Designing a minibinder against acyl-coenzyme A thioesterase 13

The target is acyl-coenzyme A thioesterase 13 from the alga Emiliania huxleyi. Its site is a largely hydrophobic helical surface, interrupted by an aspartate and bordered by strands and a proline-containing loop.

Target sequence: MEVTAIGPEGVACSLVVSRALTNNYSTLHGGAIATIVDVVGTLAILGRDPLRPGISVEMNQSFCSAAAEGDRLEIHGSVLRLGKTLAFTEVTIRTGAAAKLVATGRHTKMFTAARGPSSLETFC

Starting minibinder, 64 residues: SPERYREVRARLDELAEKGDKSFEDSIARIFEKYYERAAPYSPEAGDRIVAAFEDIVDTAEANQ

Predicted structure:
Amino acid sequence: MEVTAIGPEGVACSLVVSRALTNNYSTLHGGAIATIVDVVGTLAILGRDPLRPGISVEMNQSFCSAAAEGDRLEIHGSVLRLGKTLAFTEVTIRTGAAAKLVATGRHTKMFTAARGPSSLETFC
Amino acid sequence: SPERYREVRARLDELAEKGDKSFEDSIARIFEKYYERAAPYSPEAGDRIVAAFEDIVDTAEANQ
């Protein structure tokens, strides 16, 4: 997977669907989609602040259409809202010249204290 | 901590051997880039990067 753009406005990635990322029907499997949503959502936050990626508190996905082995995925992540404690991100996965929607994901992340005082003290 | 980084990195390298090496190696390169950027600022900044990528590795392991 290549990161083709990253900045405060969001992140763009490109990925060719390999055989190892497919299910028994030779289409991109749900586990790979979940991993992509997690990584790209985290990258979207890192594009705003490279020192504060957050940790997941909720993630969801909609599987909209199949992507086949050999398909090139165009993946976009953006921050919908960035608060002091919570970040809300959205990821879209598209393929082909018509930009067919393969999947979407929403990802809620929480900013916590790493090794210091409790997270409540750090983010309040 | 460098020890936590190495532990999470090793899990990601193992996923690369079992699954799509190109995909998992690209995640490993991203992890290293952001850890190496964050760790000089403070141990806490490095640990936040590690925690986020451990979360990603947890997702990947659960869905193999």

The binder meets this site mainly through its second and third helices, and each round makes replacements in the best design so far. All structures and effects on binding are computed estimates that have not been tested by experiment.

Round 1 tries Phe23→Tyr/Arg37→His/Ile49→Leu, and predicted affinity falls sharply. Binder Phe23 sits among target Met1, Leu15, Leu21, Thr35 and Ile36, while Arg37 and Ile49 rest on the target's Pro50 and Pro53, respectively. A tyrosine hydroxyl may be costly to bury in that greasy cluster, but the variant has no reliable placement, and any of the replacements could be responsible.

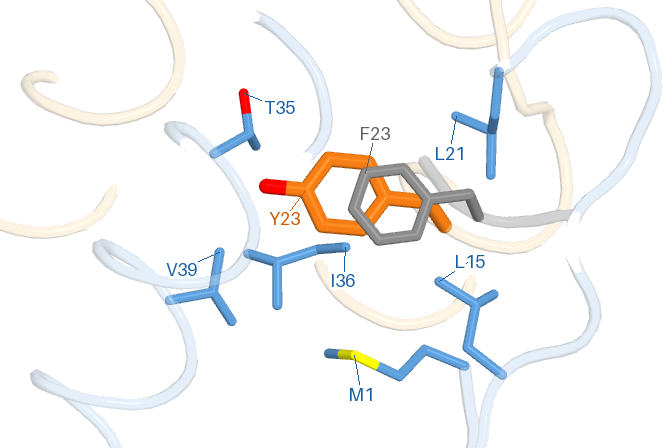
Phe23→Tyr, overlaid on the earlier pose, with the old side chain gray, the new one orange and target residues, including Leu15, Leu21 and Ile36, blue. Each close-up shows one of several predicted models, with close polar atoms joined by dashes; the text goes by what most predictions agree on, which may be fewer bonds.

Round 2, Ala45→Glu/Asp55→Gly, gives a much poorer predicted binder, whose position is uncertain. Binder Ala45 only grazes target Leu51. Binder Asp55 lies near the like-charged target Asp38, but also hydrogen-bonds to the backbone and side chain of target Ser56. Glycine would remove those bonds along with the repulsion, and may loosen the third helix.

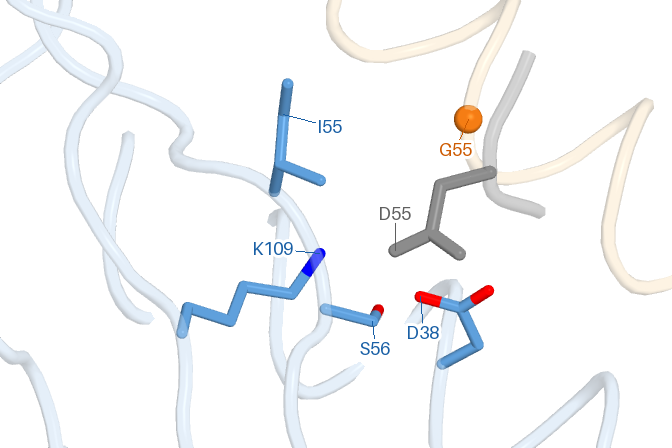
Asp55→Gly beside target Asp38, Ile55, Ser56 and Lys109.

With Tyr34→Gln/Ala51→Phe/Thr59→Val in round 3, the modelled interface deteriorates badly. Originally, binder Tyr34 covers target Leu46 and Pro50, Ala51 brushes target Ile55, and Thr59 touches target Ala34 while hydrogen-bonding to target Asp38. The new contacts cannot be established, but glutamine gives up the aromatic surface, valine lacks the bonding hydroxyl, and phenylalanine adds bulk at the rim.

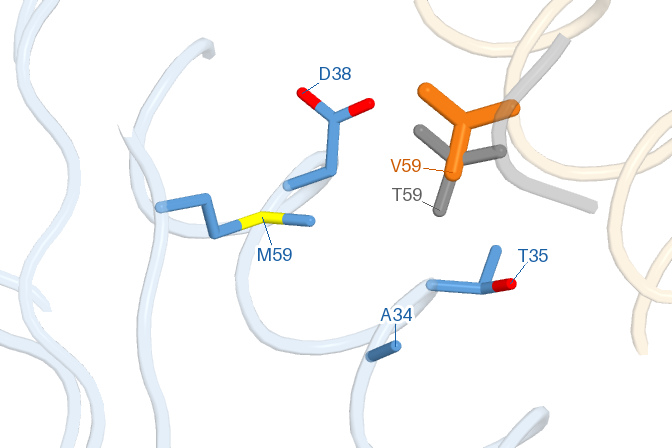
Thr59→Val near target Ala34, Thr35 and Asp38.

Round 4 introduces Ile27→Ser/Ala38→Met/Ile56→Val, which is predicted to diminish binding greatly. Both binder isoleucines lie against target Val39, with Ile56 also reaching target Asp38 and Thr42, while binder Ala38 skims target Leu51. Shortening both isoleucines plausibly hollows out the middle of the interface, though there is no dependable model of the complex to confirm it.

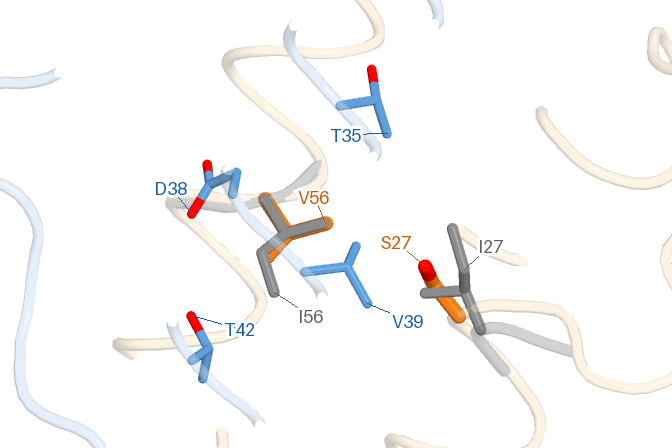
Ile27→Ser/Ile56→Val, superimposed on the earlier pose, around target Asp38, Val39 and Thr42.

In round 5, Phe23→Gln/Ala51→Trp/Asp55→Glu sends predicted affinity steeply down and leaves the binding geometry unresolved. Glutamine would put a polar group near target Leu15 and Ile36, as tyrosine would have, suggesting a preference for a wholly nonpolar side chain there. The bulky tryptophan or the longer acid, which may fit target Ser56 less well, could also contribute.

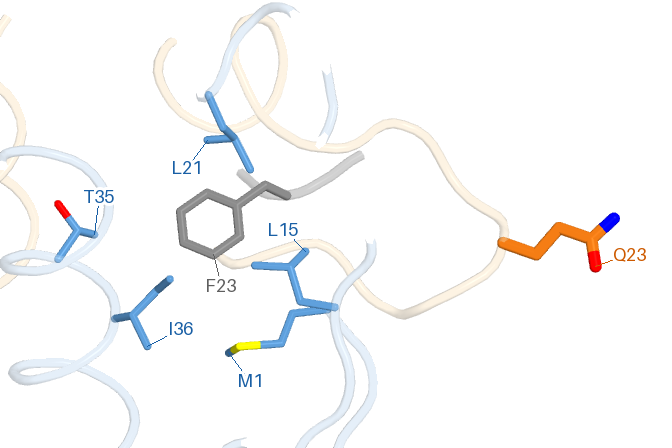
Phe23→Gln, overlaid on the earlier pose, among target Met1, Leu15, Leu21 and Ile36.

Round 6 makes Arg37→Glu/Ala38→Thr/Ile49→Val, and the result is a far poorer predicted binder. Binder Glu37 loses the arginine's contact with target Pro50, and the shorter Val49 scarcely reaches target Pro53. Binder Thr38 now lies against target Leu51, but binder Tyr41 no longer does. Although binder Arg48 gains contact with target Pro53, the loop seems less well held overall.

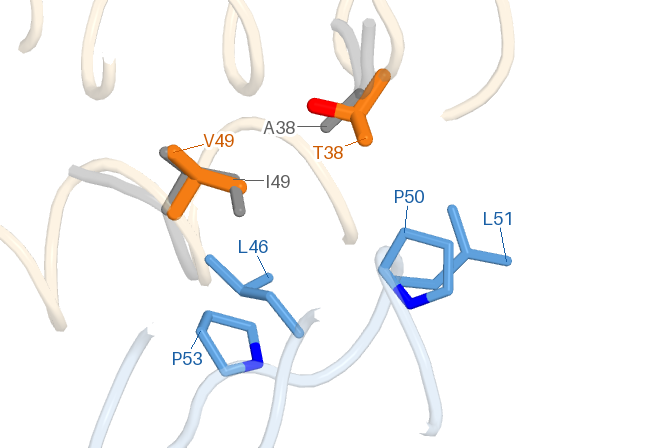
Ala38→Thr/Ile49→Val by target Leu46, Pro50, Leu51 and Pro53.

Asp20→Leu/Arg48→Ile, in round 7, is predicted to diminish binding severely. Binder Asp20 hydrogen-bonds to target Ser18 and touches target Leu21, while binder Arg48 bonds to the backbone of target Leu51. The variant cannot be placed with confidence, but neither hydrocarbon side chain could supply these hydrogen bonds, which may help orient the binder.

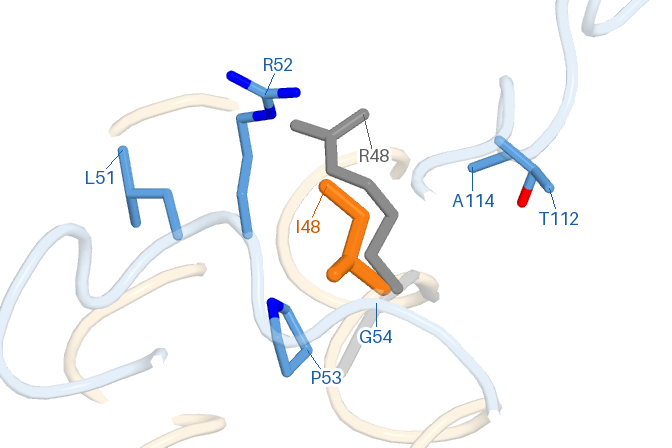
Arg48→Ile, laid onto the earlier pose, near target Leu51, Arg52 and Pro53.

Round 8 tests Glu44→Phe/Ala52→Leu, and the modelled interface deteriorates markedly. Binder Glu44 is peripheral, just brushing target Ala114, whereas Ala52 sets its methyl group directly against target Pro53. Leucine may be too large for that close approach, though no trustworthy arrangement emerges to show it.

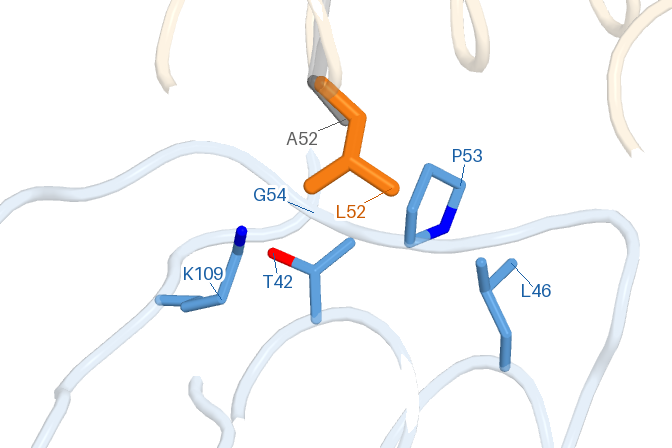
Ala52→Leu, overlaid on the earlier pose, beside target Thr42, Leu46 and Pro53.

In round 9, Glu44→Arg/Ala52→Leu/Asn63→Arg lowers predicted affinity by a wide margin, again without a settled geometry. Binder Asn63 originally nestles against target Gly31, where arginine may be hard to accommodate. The recurrence of Leu52 strengthens the suspicion of crowding at target Pro53, but binder position 44 changes both times too.

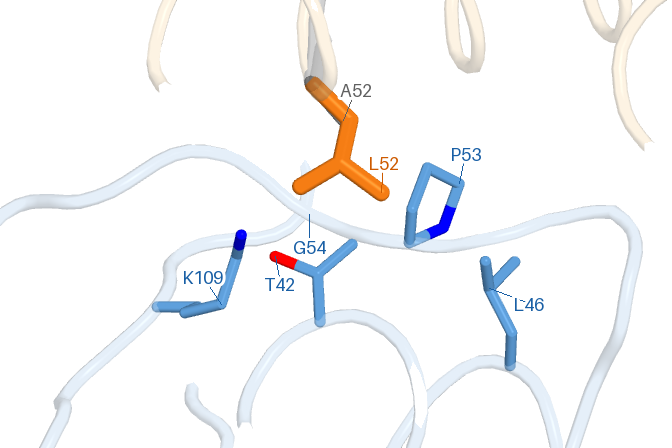
Ala52→Leu, superimposed on the earlier pose, with target Pro53, Gly54 and Lys109.

Round 10 brings Lys33→Arg/Thr59→Arg/Ala62→Arg, and predicted affinity rises. Where binder Thr59 touched target Ala34 and hydrogen-bonded to target Asp38, Arg59 forms a salt bridge with that aspartate and a hydrogen bond to target Ser56. The close approach of binder Asp55 to target Asp38 also disappears. Neither position 33 nor 62 steadily contacts the target before or after, so better charge pairing through Arg59 is the likeliest explanation, although it is not tested alone. All three arginines are carried forward in the best design so far.

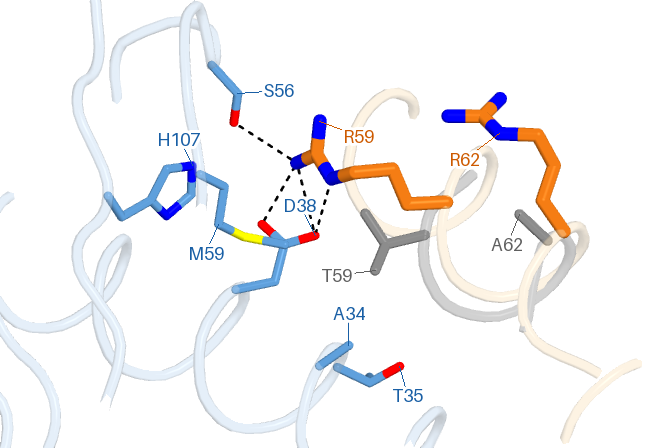
Thr59→Arg/Ala62→Arg with target Ala34, Asp38 and Ser56.

Round 11 adds Asp20→Glu/Ser22→Glu/Glu44→Ala, producing a much poorer predicted binder. Binder Glu20 still lies against target Ala20 and Leu21, but its hydrogen bond moves from target Ser18 to His29. Binder position 22 still only grazes target Met1, and position 44 has no steady contact either way. The shorter aspartate may suit this edge better, but these modest changes do not fully explain so large a loss.

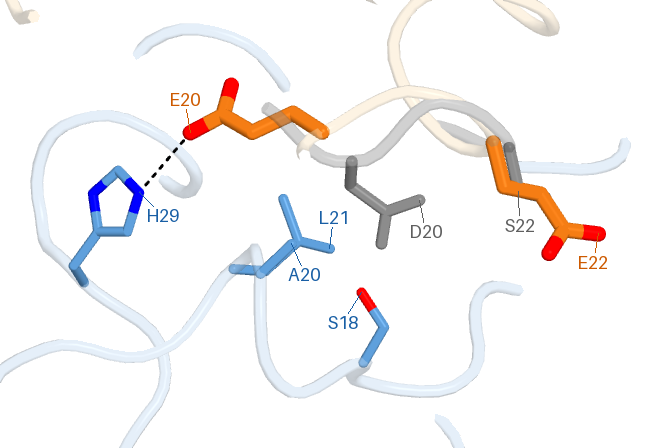
Asp20→Glu/Ser22→Glu near target Ser18, Ala20, Leu21 and His29.

With Ile30→Val/Arg37→Thr/Asp55→Ile in round 12, predicted affinity falls heavily and the binder's placement becomes uncertain. Valine would offer less surface to target Val3 and Leu43, threonine may fall short of target Pro50, and an isoleucine side chain cannot hydrogen-bond to target Ser56. These possible costs cannot be separated.

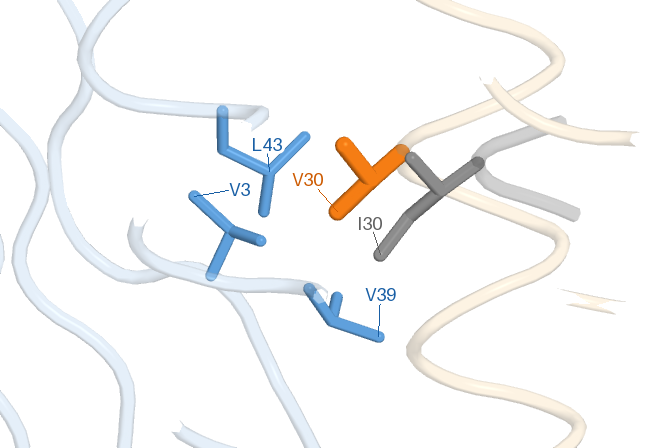
Ile30→Val beside target Val3, Val39 and Leu43.

Round 13, Asp20→Val/Asp55→Ile/Asn63→Trp, is predicted to diminish binding drastically. It removes the binder carboxylates that bond to target Ser18 and Ser56 and introduces a large ring at the position facing target Gly31. No reliable complex results, so lost polar anchors and crowding remain inferences.

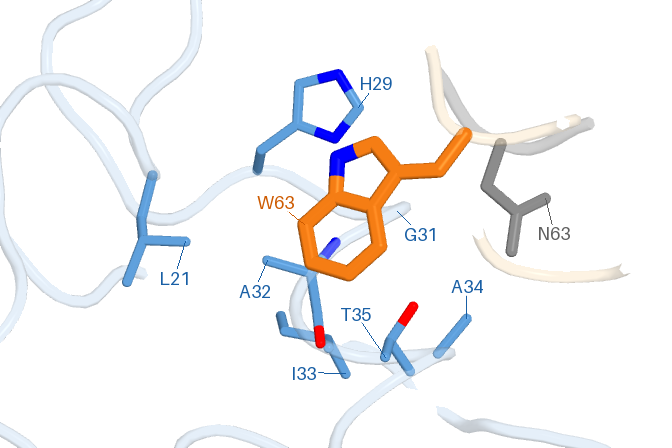
Asn63→Trp, overlaid on the earlier pose, near target His29, Gly31 and Thr35.

In round 14, Ile30→Arg/Ala52→Val/Asp55→Ser makes the modelled interface deteriorate greatly, leaving its new contacts unknown. Arginine would bring a charge into the hydrophobic patch at target Val3 and Leu43. Valine, like leucine, may crowd target Pro53, and serine may be too short to reproduce the aspartate's bonds to target Ser56.

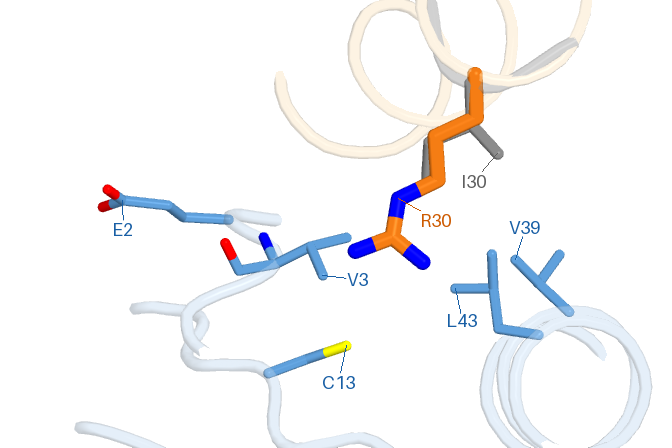
Ile30→Arg, laid onto the earlier pose, among target Val3, Val39 and Leu43.

Round 15 tries Ile27→Val/Tyr41→Phe/Ile49→Val, and predicted affinity drops sharply. The binder isoleucines meet target Val39 and Pro53, and Tyr41 lies against target Leu51 and Leu120. Each replacement trims only a carbon or a hydroxyl, yet the variant finds no convincing position. Both isoleucines were also shortened in earlier poor variants, suggesting that their full reach matters.

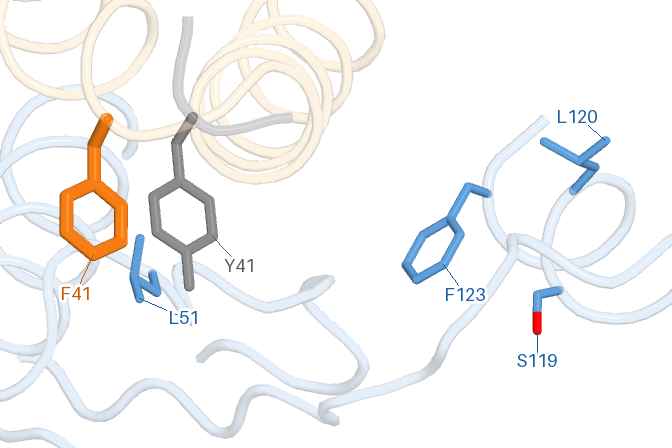
Tyr41→Phe with target Leu51, Leu120 and Phe123.

Glu24→Tyr/Ala28→Leu, in round 16, is predicted to boost binding. Neither position makes steady contact with the target, before or after. Elsewhere, binder Asn63 gains a hydrogen bond to target Thr35, while binder Asp55 and Arg59 lose theirs to the side chain of target Ser56. The larger residues might adjust the binder's own packing, but the contacts do not explain the gain. Both replacements join the best design so far.

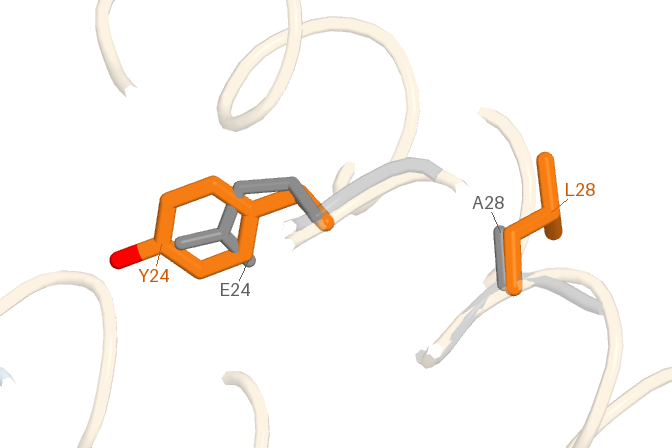
Glu24→Tyr/Ala28→Leu, with no target residue close enough to be drawn.

Round 17 makes Ile30→Leu/Tyr41→Lys/Arg48→Lys, and predicted affinity is essentially unchanged. Binder Leu30 preserves the hydrophobic contact with target Val3 and Leu43. Lys41 still touches target Leu51, presumably through its hydrocarbon stem, but loses target Leu120. Lys48 gives up the backbone hydrogen bond and merely skims target Leu51, Pro53 and Thr112. Those losses appear tolerable in this combination, but the replacements are not kept.

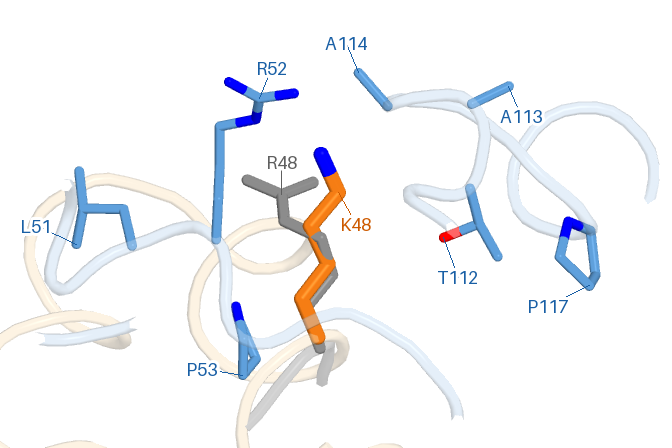
Arg48→Lys near target Leu51, Pro53 and Thr112.

The best design overall comes from round 16 and carries Glu24→Tyr/Ala28→Leu/Lys33→Arg/Thr59→Arg/Ala62→Arg. It is a far better predicted binder than the starting design, and its interface is modelled with confidence.

Final sequence: SPERYREVRARLDELAEKGDKSFYDSILRIFERYYERAAPYSPEAGDRIVAAFEDIVDRAERNQ

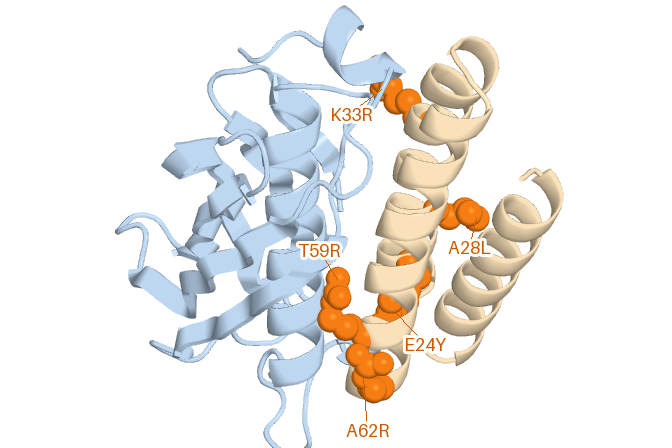
The final complex, with the target pale blue, the binder pale orange and the side chains that differ from the start as orange spheres.

The predictions favor a closely fitted hydrophobic face, although every round changes several residues, so individual preferences are inferred. That face has binder Phe23 in the cluster around target Leu15 and Ile36, full-length Ile27 and Ile56 over target Val39, and isoleucine or leucine at position 30 against target Val3 and Leu43. Binder Tyr34, Arg37, Ile49 and a small Ala52 hold the target loop from Pro50 to Pro53, while positions 41 and 48 can accept lysine, at least alongside Leu30.

Around this face, the predictions favor specific polar partners: binder Arg59 for target Asp38, Asp20 for target Ser18, Asp55 for the backbone of target Ser56, and Asn63 for target Thr35. They also favor keeping binder Tyr24 and Leu28 together, away from direct contact. They argue against shortening the central isoleucines, placing polar groups at binder position 23 or 30, enlarging Ala52, or trading the hydrogen-bonding aspartates for hydrophobic side chains.